The target is the growth inhibitor PemK from Pseudonocardiales.

Target sequence: MRRGELWRSPSSIRDRVVLLVTSQTLIDQGVTMLYAVEATADDPGPSLLTIPVLVAGQQHWLNIQRGLTRVYRGNLTESYGMAGPAVLEQLDALLRVALDL

Starting binder sequence: SEEEEERLVREVVAEGREILRRDPQNIVAVLLKVFKRLRIPRRAFNRVFLRALQILVEEAKEERAAQQ

Folding the sequences together gives this model.
């Protein structure tokens, strides 16, 4: 389990895909609660805080404003692999500017 | 300074707009390319990046609306 990995995270409402953003150090320490960004298949069009990403070869979009969430480690059921360095660079830039870090 | 920030925003937007015209792609990715090319002060990074992003996204929305 790594920062920048896409995971299936089912919920009672819908089947979700999330990208893990919690630091790798905390992930390695086994923290139960992880911060993540939801990836959805609905094209938002031009929008401020969204990034395109492939999930198992299918086009999704990360949304920082609406999709920043928390997930339990134990609820993650399937890994779709790493989002890739270009996606992570974009995501890190948006998190930085959105949170004024 | 506000004047320096505005100058940097105009410069980043102009560079980003040119790249998008030649090779339409994700705006965040374009801005990252522009920021690597330009020496923008770290203290201004967040504000310049966000303001440039807002301008280019609004232009893309207007272009999409004009095509419909």
């Amino acid at each position: 389990m790594r920062r920048g990995e896409l995971w299936r995270s089912p919920s009672s409402i819908r089947d979700r895909v999330v990208l893990l953003v919690t630091s790798q150090t905390l992930i390695d320490q086994g923290v139960t609660m992880l911060y993540a960004v939801e990836a959805t298949a609905d094209d938002p069009g031009p929008s401020l805080l969204t990034i395109p990403v492939l999930v198992a070869g299918q086009q999704h979009w990360l949304n920082i404003q609406r999709g920043l969430t928390r997930v339990y480690r134990g609820n993650l059921t399937e890994s779709y692999g790493m989002a890739g360095p270009a996606v992570l660079e974009q995501l890190d830039a948006l998190l930085r500017v959105a949170l004024d870090l | 300074s506000e004047e320096e920030e505005e100058r940097l925003v105009r410069e980043v937007v102009a560079e980003g707009r040119e790249i998008l015209r030649r090779d339409p792609q994700n705006i965040v990715a374009v801005l990252l390319k522009v920021f690597k090319r330009l020496r923008i002060p770290r203290r201004a990074f967040n504000r310049v990046f966000l303001r440039a992003l807002q301008i280019l996204v609004e232009e893309a929305k207007e272009e999409r609306a004009a095509q419909q």

The structures and binding effects that follow may be plausible, but all are computed and none is measured.

## Candidate 1: N26S

The binder's Asn26 sits in a loop against the target's Pro52. Does N26S affect binding?

Result: It seems to, and predicted binding improves. Ser26 keeps the Pro52 contact and hydrogen-bonds to the target's Gln90, while the binder's Ala29 now meets Gln90 and its Leu32 meets Ala93. The shorter side chain may let helix 2 settle closer. N26S is carried forward.

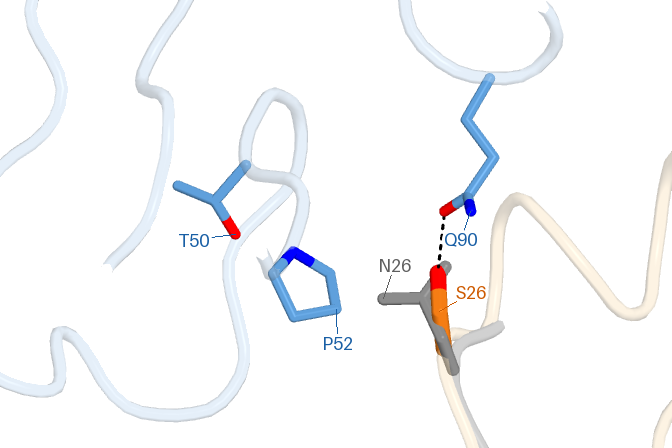
N26S near the target's Thr50, Pro52 and Gln90, with the old side chain gray, the new one orange and target residues blue. Here and below, any dashes link polar atoms that lie close in one sampled model; the text follows the consensus of the predictions, so the two can differ.

## Candidate 2: S26D

The binder's Ser26 touches Pro52 and hydrogen-bonds to Gln90. Is the S26D variant a poorer binder than the running best?

Result: Yes, it is predicted to be poorer. Asp26 still touches Pro52, but the hydrogen bond disappears, as do the contacts Ala29 and Leu32 just gained. A larger, charged group probably fits badly here.

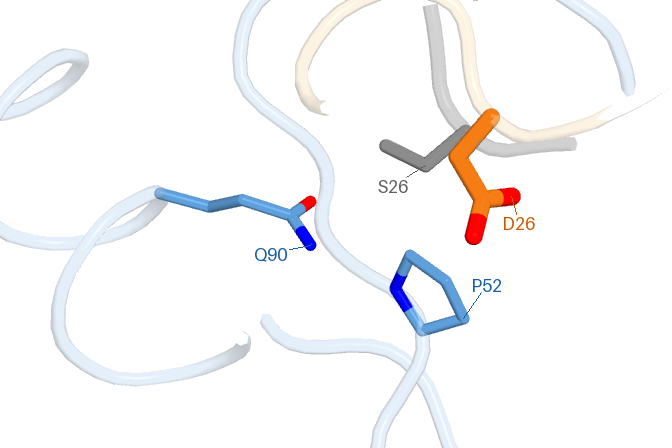
S26D beside the target's Pro52 and Gln90.

## Candidate 3: S26Y

S26Y puts an aromatic ring in place of that same serine. Which binds more tightly, the variant or the running best?

Result: The running best, according to the prediction. Tyr26 rests on Pro52 without bonding to Gln90, and its bulk apparently offers nothing in return.

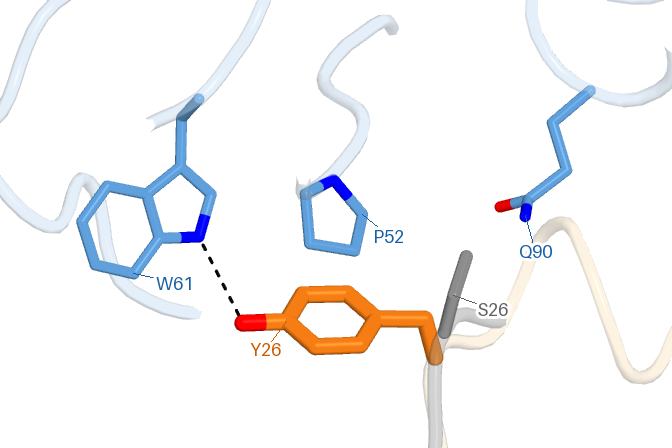
S26Y with the target's Pro52, Trp61 and Gln90.

## Candidate 4: S26T

S26T adds a methyl group while keeping a hydroxyl like the one that reaches Gln90. Would this variant lose grip on the target?

Result: Yes, its grip is expected to loosen. Thr26 retains both the Pro52 contact and the hydrogen bond, so the contacts don't explain the loss. Perhaps branching crowds the loop. Serine stays.

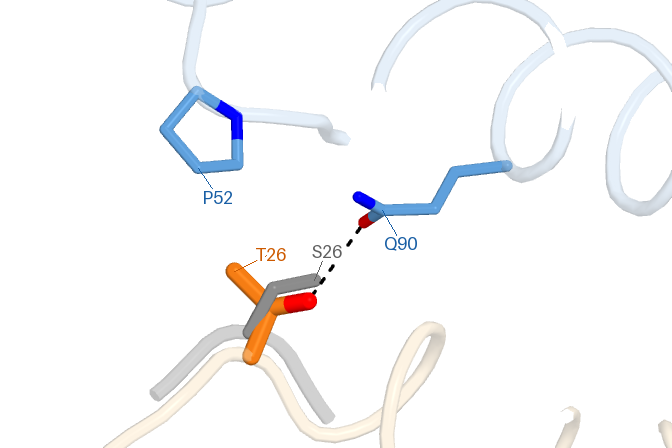
S26T next to the target's Pro52 and Gln90.

## Candidate 5: V28T

In helix 2, the binder's Val28 lies against the target's Gln90 and Leu94. Should we expect V28T to leave binding intact, or change it?

Result: The prediction is a change for the better. Thr28 touches the same residues, with no new hydrogen bond to account for the gain. A similar shape with a hydroxyl may suit this partly polar spot. V28T joins the running best.

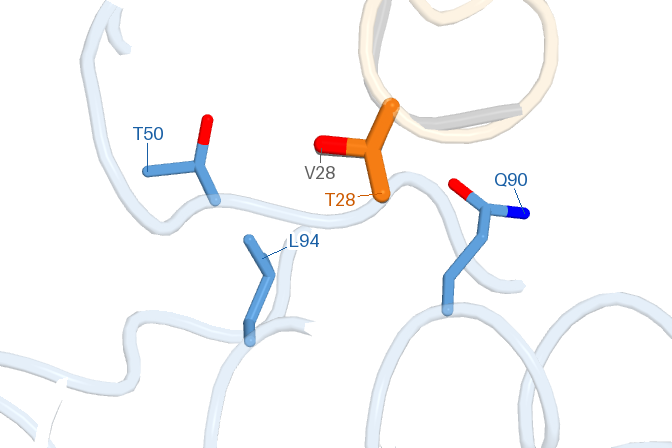
V28T among the target's Thr50, Gln90 and Leu94.

## Candidate 6: A60F

The binder's Ala60, in helix 3, touches Pro46 in a target loop. Is the A60F variant worse at binding than the running best?

Result: Yes, far worse in the prediction. Phe60 still contacts Pro46 and finds no other partner. The ring may be too large for the gap between helix and loop, so alanine stays.

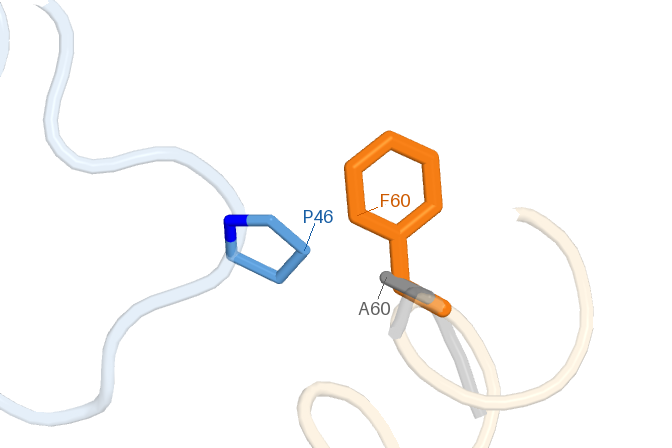
A60F against the target's Pro46.

## Candidate 7: S26Y with Thr28

Ser26, which contacts Pro52 and Gln90, is again replaced by tyrosine, now with Thr28 nearby. Does S26Y affect binding here?

Result: It appears to, and modelled binding weakens. Tyr26 lies on the target's Thr50 and Pro52 and hydrogen-bonds to Thr50's side chain and backbone, but loses the bond to Gln90. These extra contacts seem not to make up for serine's compact fit.

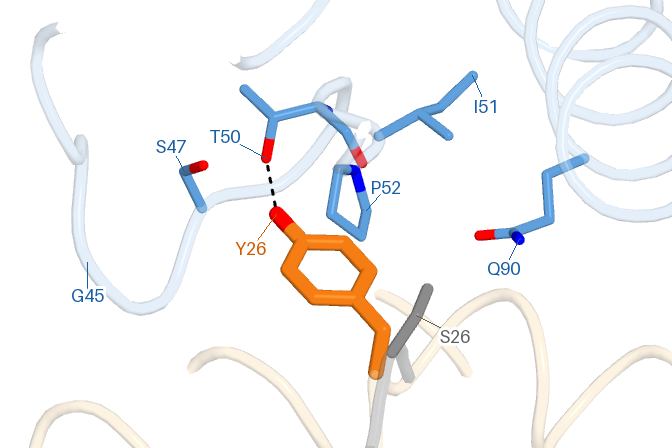
S26Y with target residues including Thr50, Pro52 and Gln90.

## Candidate 8: K36R

The binder's Lys36, in helix 2, forms a salt bridge with the target's Glu89. Is the K36R variant a poorer binder than the running best?

Result: No, the two are predicted to be equivalent. Arg36 makes the same salt bridge, suggesting that either positive side chain will do. Lysine is kept.

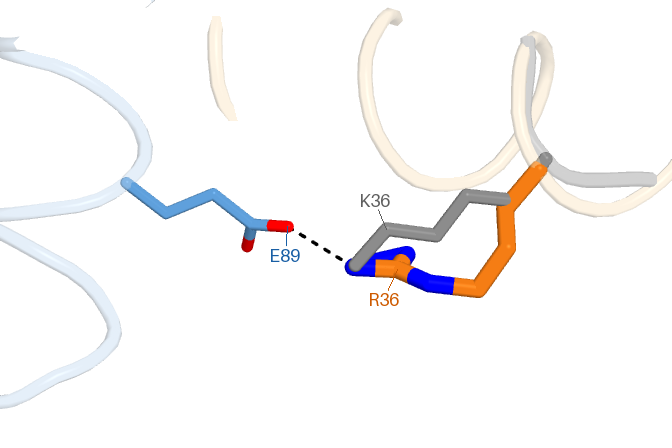
K36R facing the target's Glu89.

## Candidate 9: F49M

The binder's Phe49, in helix 3, presses against the target's Val97. Between the F49M variant and the running best, which binds more tightly?

Result: The prediction favors the variant. Met49 keeps the Val97 contact, and the binder's Leu50 gains one. Meanwhile its Phe45 and Asn46 lose touch with Val97, and its Leu53 with the target's Leu48. Flexible methionine may let the helix seat more comfortably on this nonpolar patch. F49M is carried forward.

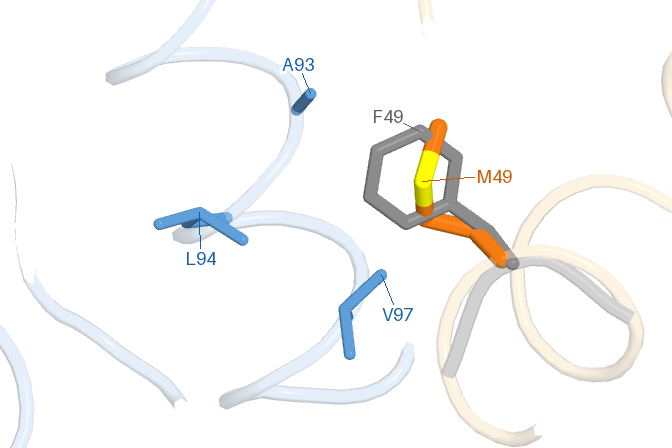
F49M near the target's Ala93, Leu94 and Val97.

## Candidate 10: R42V

The binder's Arg42, in helix 3, lies close to another positive charge, the target's Arg96. Would the R42V variant lose grip?

Result: No, its computed grip stays about the same. Val42 only grazes Arg96. The binder's Val57 gains a contact with Leu48, while its Asn46 loses one with Arg96. The like charges may cost little, and Arg42 stays.

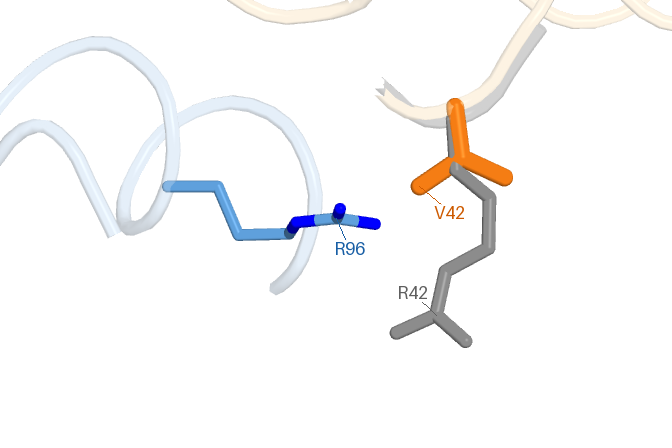
R42V beside the target's Arg96.

## Candidate 11: K36R with Met49

Lys36 still pairs with Glu89 now that Met49 is in place. Should we expect K36R to preserve binding in this setting, or change it?

Result: Predicted binding is essentially intact. Arg36 again bridges to Glu89, which likely responds to the charge more than the shape. Lysine remains.

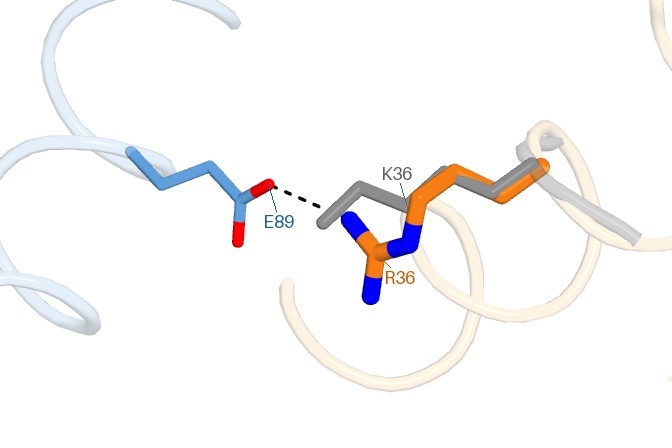
K36R opposite the target's Glu89.

## Candidate 12: L32Y

The binder's Leu32, in helix 2, nestles against Glu89, Gln90 and Ala93 on a target helix. Is the L32Y variant worse at binding than the running best?

Result: Yes, it is predicted to be much worse. The variant cannot be placed reliably on the target, so its contacts are unknown. A rigid ring probably overfills the space leucine occupies.

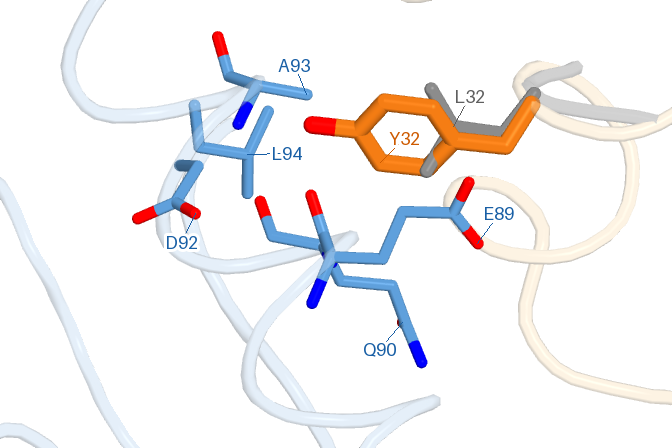
L32Y laid onto the earlier design's pose, near the target's Glu89, Gln90 and Ala93.

## Candidate 13: L32E

L32E puts a negative charge where leucine meets Glu89, Gln90 and Ala93. Does it affect binding?

Result: It seems to, and predicted binding weakens sharply. Again no trustworthy bound arrangement emerges. Glutamate would give up nonpolar packing and could be repelled by Glu89.

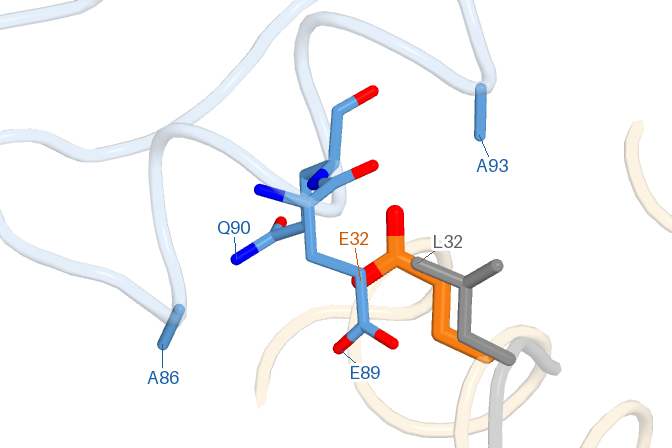
L32E overlaid on the earlier design's pose, with the target's Ala86, Glu89, Gln90 and Ala93.

## Candidate 14: V57Y

The binder's Val57, in helix 3, touches Ser47 in the target's loop. Is the V57Y variant a poorer binder than the running best?

Result: Yes, poorer in the prediction. Tyr57 spreads across Pro46, Ser47 and Leu48, and the binder's Asn46 trades its Arg96 contact for a hydrogen bond to the backbone of the target's Leu101. The broader contact doesn't explain the loss, though the ring may nudge the helix aside. Valine stays.

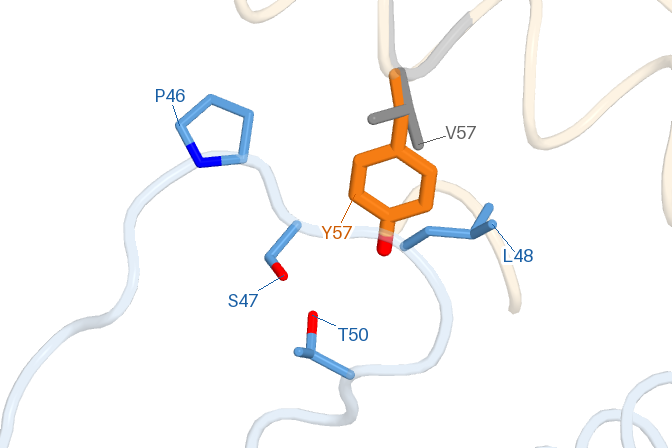
V57Y along the target's Pro46, Ser47, Leu48 and Thr50.

## Candidate 15: F45L

The binder's Phe45, in helix 3, covers the target's Ala93 and Arg96. Which holds the target more tightly, the F45L variant or the running best?

Result: The running best is expected to. Leu45 makes no lasting contact with the target. The binder's Asn46 also loses its hydrogen bond to the target's Asp100, and Arg42 is no longer near Arg96. Leucine seems too short to stand in for the ring, which is kept.

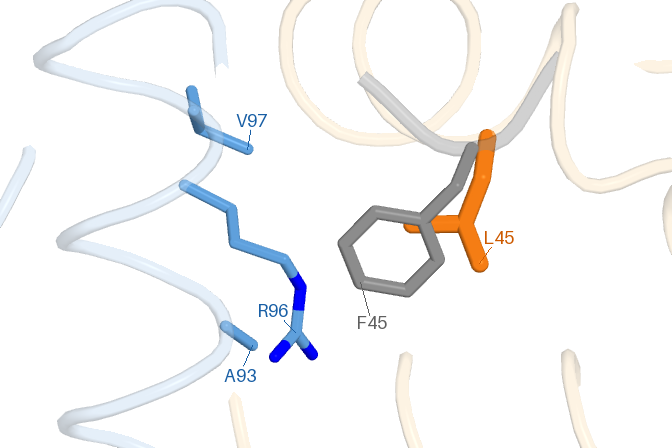
F45L near the target's Ala93, Arg96 and Val97.

## Candidate 16: L32M

L32M swaps the leucine against Glu89, Gln90 and Ala93 for an unbranched nonpolar side chain. Would this variant lose grip?

Result: Yes, its modelled grip loosens. Met32 touches Glu89 and Ala93 but misses Gln90, and the binder's Asn46 loses its Arg96 contact. Leucine's branched shape likely fills the site better, and it stays.

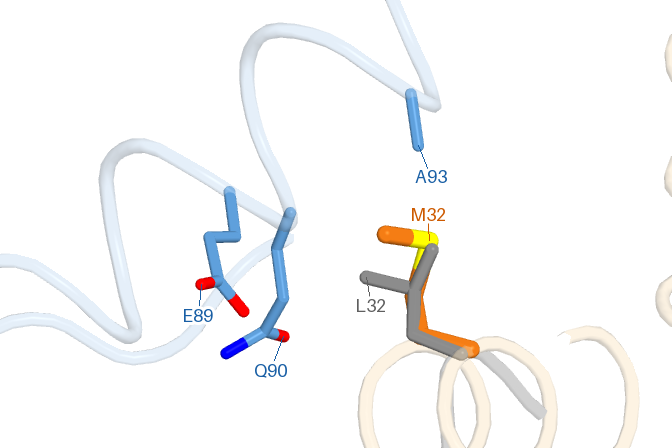
L32M against the target's Glu89, Gln90 and Ala93.

## The final design

The best design overall combines N26S, V28T and F49M. It is predicted to bind far better than the starting design, with a confidently modelled interface.

Final binder sequence: SEEEEERLVREVVAEGREILRRDPQSITAVLLKVFKRLRIPRRAFNRVMLRALQILVEEAKEERAAQQ

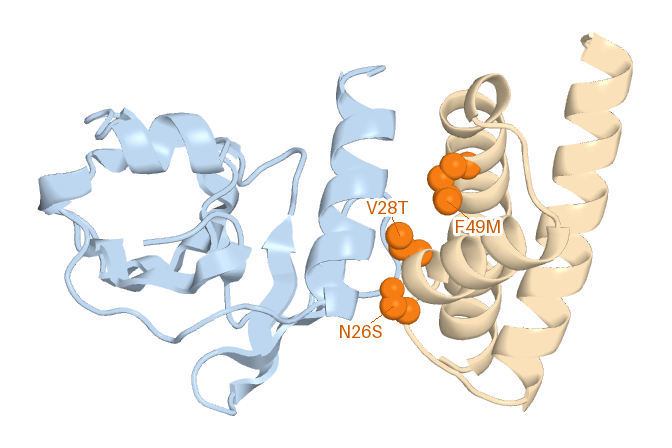
The final complex, with the target pale blue, the binder pale orange and side chains that differ from the start as orange spheres.

## What PemK wants from a binder

Along the target helix from Glu89 to Val97, the predictions favor closely fitted side chains. Binder position 32 does best with leucine, position 45 with phenylalanine over Ala93 and Arg96, and position 49 with methionine on Val97.

Around the target's Gln90, they favor small polar residues: serine at binder position 26 and threonine at 28. Lysine or arginine at 36 pairs equally well with Glu89, and removing the positive charge at 42 brings no clear gain. The binder's Asn46 hydrogen-bonds to Asp100, though no mutation tests it directly.

Against the target's Pro46 and Ser47, the predictions prefer compact residues, valine at binder position 57 and alanine at 60. They argue against aromatic rings at 26, 32, 57 and 60, even where a ring adds contacts, against negative charge at 26 and 32, and against shrinking Phe45 to leucine.